Antibody variants against an HTH LytTR-type domain-containing protein

The target is an HTH LytTR-type domain-containing protein from Spirosoma.

Target sequence: MNKQTHQTDQTIKIPGIVKPISIGLITHCKGYGNYTLIYRLGEKYPIVSSWTLKLFEKQLPSFLRANKSTLINHRHIMSIERLDGRSLEFMLANDGPVMVARRRVQGIRAKLAQLQNQQESAASFARLA

Starting antibody Fv, with heavy (HC) and light (LC) chains each numbered sequentially: VH: EVQLVQSGAEVKKPGESLKISCKGSGYNFEDYGIGWVRQMPGKGLEWMGLIIIIVLHTEYSPSFQGQVTISADKSITTAYLQWSSLKASDTAMYYCARFDNVDKDSFDSWGQGTLVTVSS VL: DIVMTQTPLSSPVTLGQPASISCRSSQSVLFDDDDTRLSWLQQRPGQPPRLLIYEASNRASGVPDRFSGSGAGTDFTLKISRVEAEDVGVYYCMQLAQFPHTFGGGTKVEIK

The two are predicted to dock like this:
Amino acid sequence: MNKQTHQTDQTIKIPGIVKPISIGLITHCKGYGNYTLIYRLGEKYPIVSSWTLKLFEKQLPSFLRANKSTLINHRHIMSIERLDGRSLEFMLANDGPVMVARRRVQGIRAKLAQLQNQQESAASFARLA
Amino acid sequence: EVQLVQSGAEVKKPGESLKISCKGSGYNFEDYGIGWVRQMPGKGLEWMGLIIIIVLHTEYSPSFQGQVTISADKSITTAYLQWSSLKASDTAMYYCARFDNVDKDSFDSWGQGTLVTVSS
Amino acid sequence: DIVMTQTPLSSPVTLGQPASISCRSSQSVLFDDDDTRLSWLQQRPGQPPRLLIYEASNRASGVPDRFSGSGAGTDFTLKISRVEAEDVGVYYCMQLAQFPHTFGGGTKVEIK
């Protein structure tokens, strides 16, 4: 499907930012007032965008909305921890832990499973080729 | 504990410059914003603007754009509010407050205020 | 700009009786999803403002449970179930859904 192929090789163009941003380098996005801060691997400072976190979620369909303020690139999750049975916490390479909102936990599990199945299907196809 | 300590009261004449400070302690300064609020004598609260500390990005109320400068120095965990040329109408109490953009999306800690008096 | 309108301007209350303060916004303060960016502040005489309520209904740390917030969309209420002497002051609503952030005009609570 064209979405998966475009996700790994693609950039996102953000209003007010001259050069397109590599999606694969984005680790996470954080809401800040009316702005969104975009964190990238290997960069000291985030990029400031006037798009809302909801708009980024729509533009980056493989990313996980952990809570009201954080959107995560699943490729940059270092570990997943359970704190008290029904809570999830993601550890990121370039930021502290991110708590998953309780109401979002089941949706996040389903989306992670879907993303893993897509990866397994692509790997099986490549082996036949 | 979170504390915001502002510089002391100021008595100034019209046309003079002024820079007042707000020092944060008890938390990771870069993880939060700092806003400035004016309260004219006997009046309500007015939002002047906000600085996003991690990137030093400022957002101003249209009423204060071009009238003041908001800045910060991360190395000494201090935010500033500055006038290049004070007017008598700048006489007011000025508060700084910490903006929590992660959980509360609100100003969750306030400085004690700095009284600025501008008179000829 | 979102205009915040508070009523009443003054609320004289007998000790131990309830107080209710209304705040109306000129447009919705629901941000992005279902995040209601509405706060209530208390300013006691001679003191800086203090956060009481965030996201319309959540009490800030150290705020007594006699304070409660409610509302959605454009209409919000702060209630004090039993007013105490220490509750004298001015109460402000504030929206943080868009820049510029804006305050209501304030409601003075005093003991009669």

All structures and effects on binding described here are computed, not measured.

Step 1. What does LC D32W, in CDR-L1, do to the starting design?

Prediction: It ranks far worse. The aspartate lies against target T52 and K54, hydrogen bonding to T52 and the K54 backbone. With tryptophan, the complex cannot be modelled reliably. The bulky ring probably fits poorly in a site suited to an acidic hydrogen-bond acceptor. The start remains the running best.

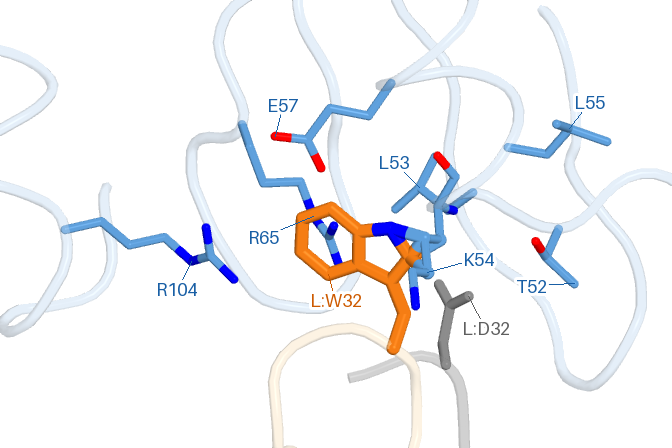
LC D32W near target T52, K54 and R65, with the old side chain gray, the new one orange and target residues blue. Dashes in these pictures mark polar contacts in a single prediction; some don't hold up in repeat predictions, and the text doesn't count them.

Step 2. How does HC I52R, in CDR-H2, fare?

Prediction: This change is predicted to be severely damaging and is dropped. Isoleucine rests against target Y32 and Y35, whereas the arginine variant has no dependable binding arrangement. A long, charged side chain seems ill suited to this aromatic patch.

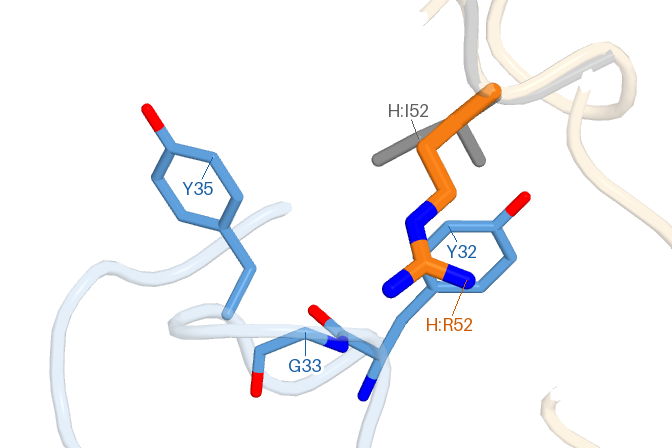
HC I52R, overlaid on the earlier design's pose, with target Y32, G33 and Y35.

Step 3. What follows from LC A97Y, in CDR-L3?

Prediction: The variant ranks about level with the running best, so alanine stays. Both residues only graze target N34. LC D35 gains packing against target K68, but the added ring finds no substantial contact of its own.

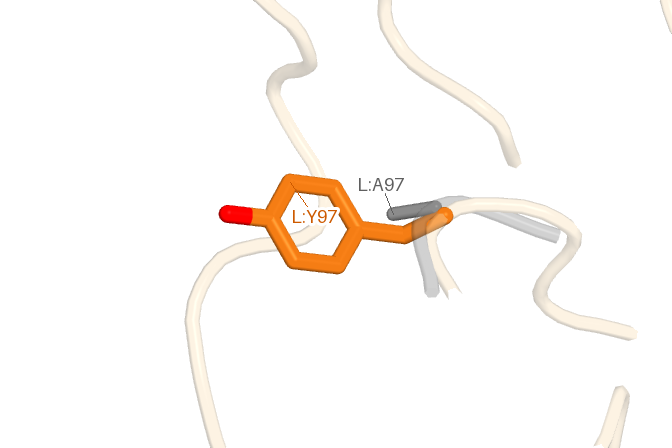
Close-up of LC A97Y.

Step 4. What is the effect of LC F99L, in CDR-L3?

Prediction: It is predicted to strengthen binding, and the variant becomes the running best. Leucine sits against target N34 and Y35, just as phenylalanine does, so the contacts do not explain the gain. The smaller, more flexible side chain may simply fit more comfortably.

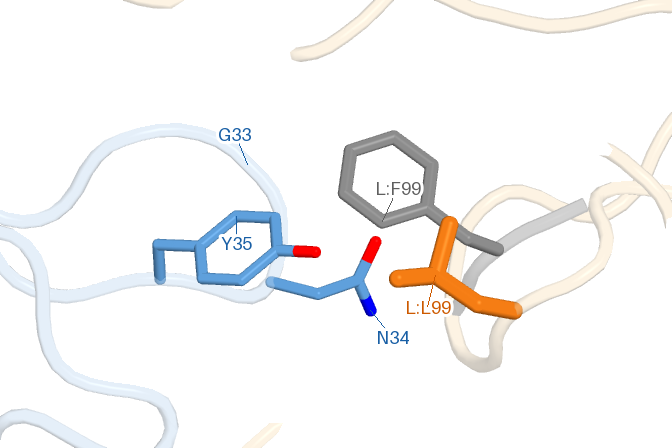
LC F99L beside target G33, N34 and Y35.

Step 5. How does LC D32E, in CDR-L1, compare with the running best?

Prediction: It ranks about the same and is not kept. Glutamate preserves the contacts with target T52 and K54, adding a hydrogen bond to the target L53 backbone and a salt bridge to target R65. HC E59 also gains packing against target Y35. Either acid appears to suit this site, and the extra contacts bring no clear benefit.

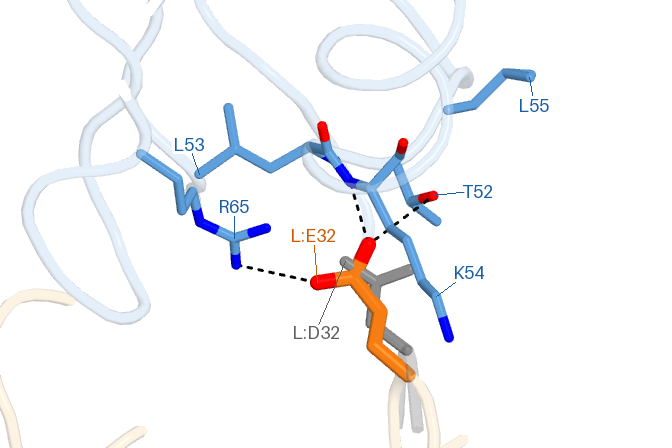
LC D32E with target T52, L53, K54 and R65.

Step 6. What happens with HC Y32M, in CDR-H1?

Prediction: The change is predicted to be tolerated, with no real gain, and tyrosine stays. Both residues hydrogen bond to target Y32 through their own backbone, which probably explains why swapping the side chain matters little.

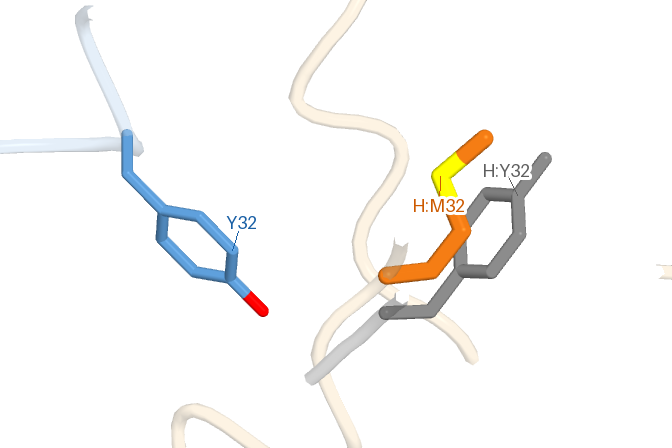
HC Y32M next to target Y32.

Step 7. Where does HC E59L, in CDR-H2, rank?

Prediction: It ranks worse, so glutamate is retained. Leucine replaces a hydrogen bond to target Y35 with nonpolar contact. Elsewhere, HC I52 loses its packing against that tyrosine, while HC N101 gains a hydrogen bond to the target G31 backbone. The result suggests that target Y35 prefers a polar partner here.

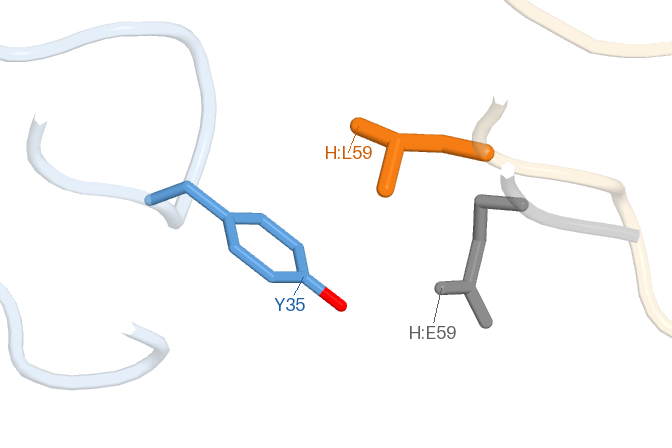
HC E59L beside target Y35.

Step 8. What does HC I53V, in CDR-H2, do?

Prediction: The ranking hardly moves, and the change is set aside. Isoleucine and valine each only brush target Y32, so removing one carbon presumably costs little at the interface.

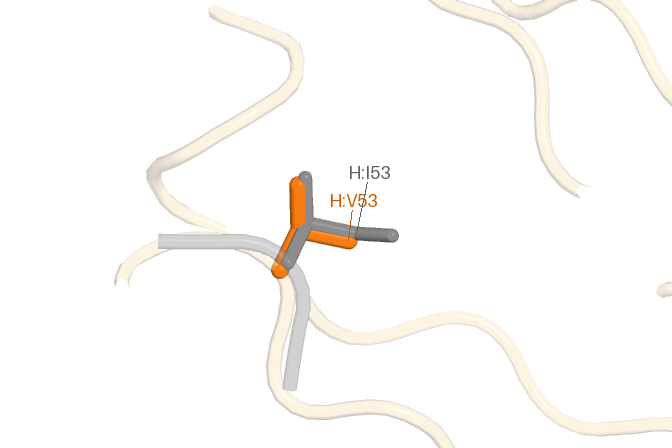
Close-up of HC I53V.

Step 9. How does the design respond to LC R37S, in CDR-L1?

Prediction: The change is predicted to weaken binding greatly and is dropped. Arginine hydrogen bonds to the backbone of target G33, while the serine variant cannot be placed on the target with confidence. Serine is probably too short to reach that backbone.

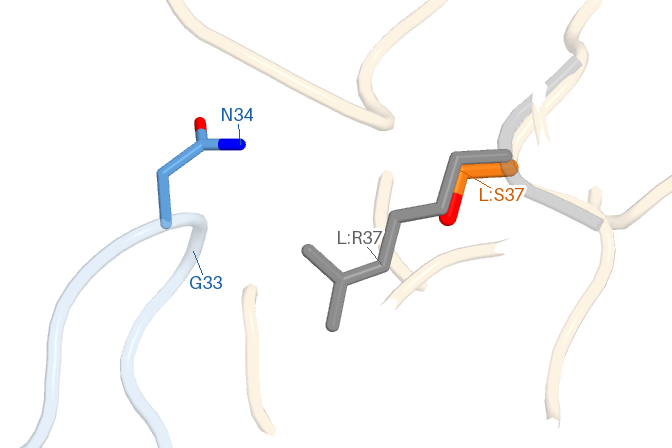
LC R37S, overlaid on the earlier design's pose, with target G33 and N34.

Step 10. What comes of HC F99Y, in CDR-H3?

Prediction: Tyrosine is predicted to be tolerated, ranking about the same, and is not adopted. Phenylalanine lies against target Y32 and G33, whereas tyrosine keeps only the G33 contact. The added hydroxyl offers no evident advantage.

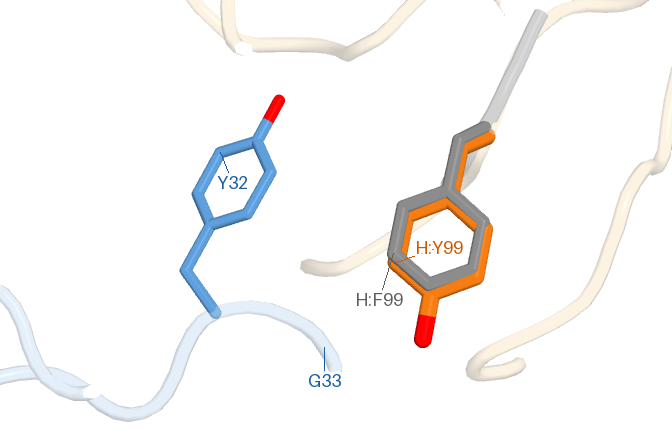
HC F99Y with target Y32 and G33.

Step 11. How does HC I52S, in CDR-H2, fare?

Prediction: Serine ranks worse, and isoleucine stays. Of the two target tyrosines that isoleucine touches, serine keeps Y32 but loses Y35, although HC E59 gains packing there. Together with the arginine result, this suggests a need for a nonpolar side chain large enough to span both rings.

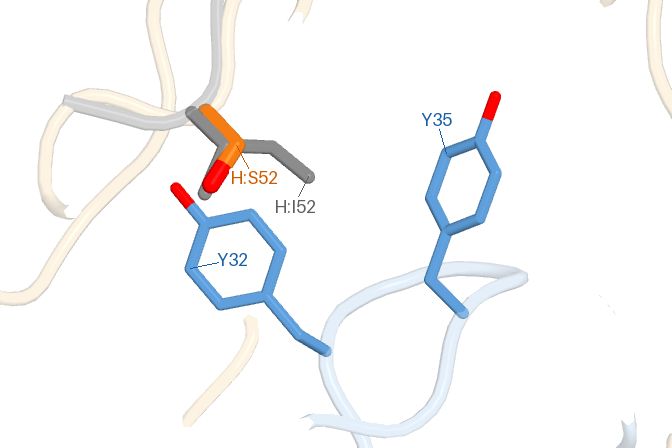
HC I52S with target Y32 and Y35.

Step 12. What is the effect of LC Q98T, in CDR-L3?

Prediction: It is predicted to be roughly neutral, leaving the running best unchanged. Neither residue makes more than glancing contact with target N34, so the position appears peripheral.

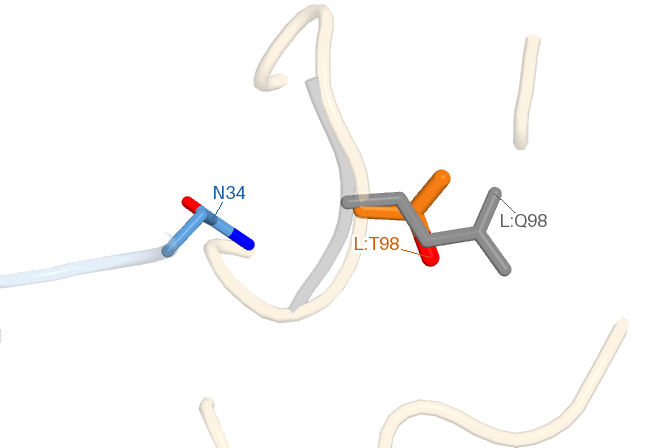
LC Q98T near target N34.

Step 13. What happens with LC H101Y, in CDR-L3?

Prediction: This change is predicted to be advantageous and joins LC F99L in the running best. Like histidine, tyrosine hydrogen bonds to target N34, but it also packs against that residue. The larger ring probably fills the space better while preserving the polar contact.

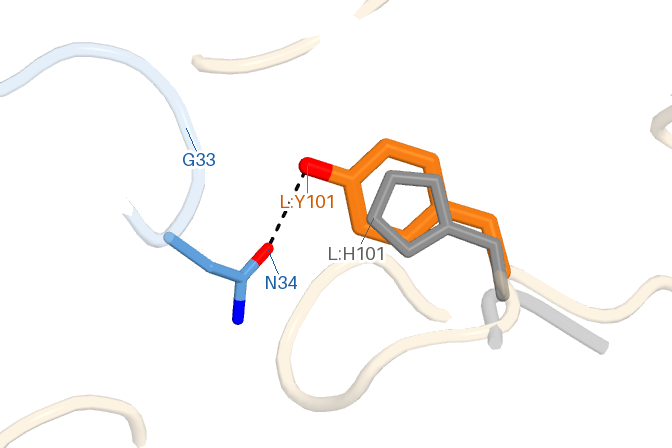
LC H101Y beside target G33 and N34.

Step 14. Where does HC N101G, in CDR-H3, rank?

Prediction: It ranks better and is carried forward. Asparagine rests against target Y32, whereas glycine forms a backbone-to-backbone hydrogen bond with target G33. HC V102 now packs against target Y32, and HC H57 gains a hydrogen bond to target Y35, although HC Y32 loses its backbone bond to target Y32. Glycine's small size and flexibility may let the loop settle closer.

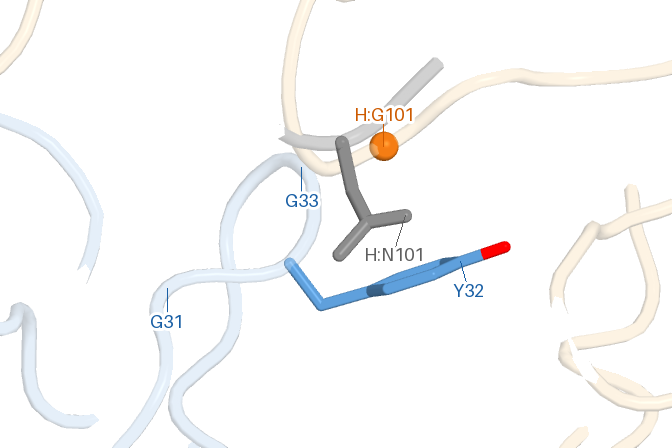
HC N101G with target G31, Y32 and G33.

The best design overall combines LC F99L, LC H101Y and HC N101G. It ranks far better than the start, and its interface is predicted with moderate confidence.

Final sequence: VH: EVQLVQSGAEVKKPGESLKISCKGSGYNFEDYGIGWVRQMPGKGLEWMGLIIIIVLHTEYSPSFQGQVTISADKSITTAYLQWSSLKASDTAMYYCARFDGVDKDSFDSWGQGTLVTVSS VL: DIVMTQTPLSSPVTLGQPASISCRSSQSVLFDDDDTRLSWLQQRPGQPPRLLIYEASNRASGVPDRFSGSGAGTDFTLKISRVEAEDVGVYYCMQLAQLPYTFGGGTKVEIK

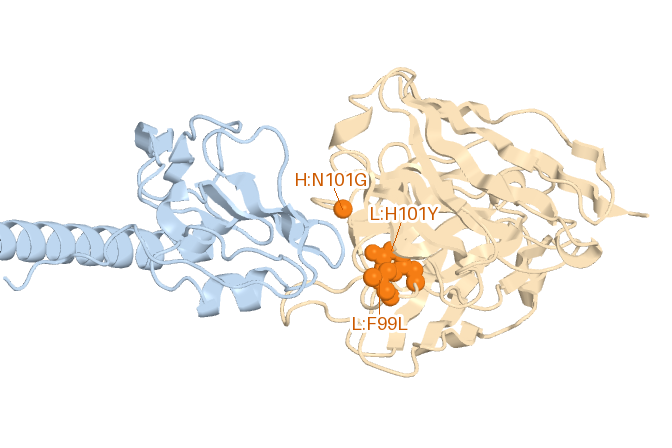
The whole final complex, with the target pale blue, the binder pale orange and side chains that differ from the start as orange spheres.

The predictions favor a binder that fits closely around target Y32, G33, N34 and Y35. On the heavy chain, that means nonpolar isoleucine at HC 52 across both tyrosines, a hydrogen-bonding glutamate at HC 59, and glycine at HC 101 for backbone contact. On the light chain, it means arginine at LC 37 reaching the target backbone, with leucine at LC 99 and tyrosine at LC 101 against target N34.

Beside this core, the modelled interface pairs acidic side chains with basic ones. LC 32 accepts either aspartate or glutamate near target T52 and K54. Salt bridges link LC D33 to target K54, LC D34 to target R103, and LC D35, LC E55 and HC D105 to target K68, although no step tests these pairs.

The predictions argue against a bulky aromatic at LC 32, a short side chain at LC 37, arginine or serine at HC 52, and leucine at HC 59. They show little to gain from the changes tried at HC 32, HC 53, LC 97 and LC 98, where contact is marginal or runs through the backbone.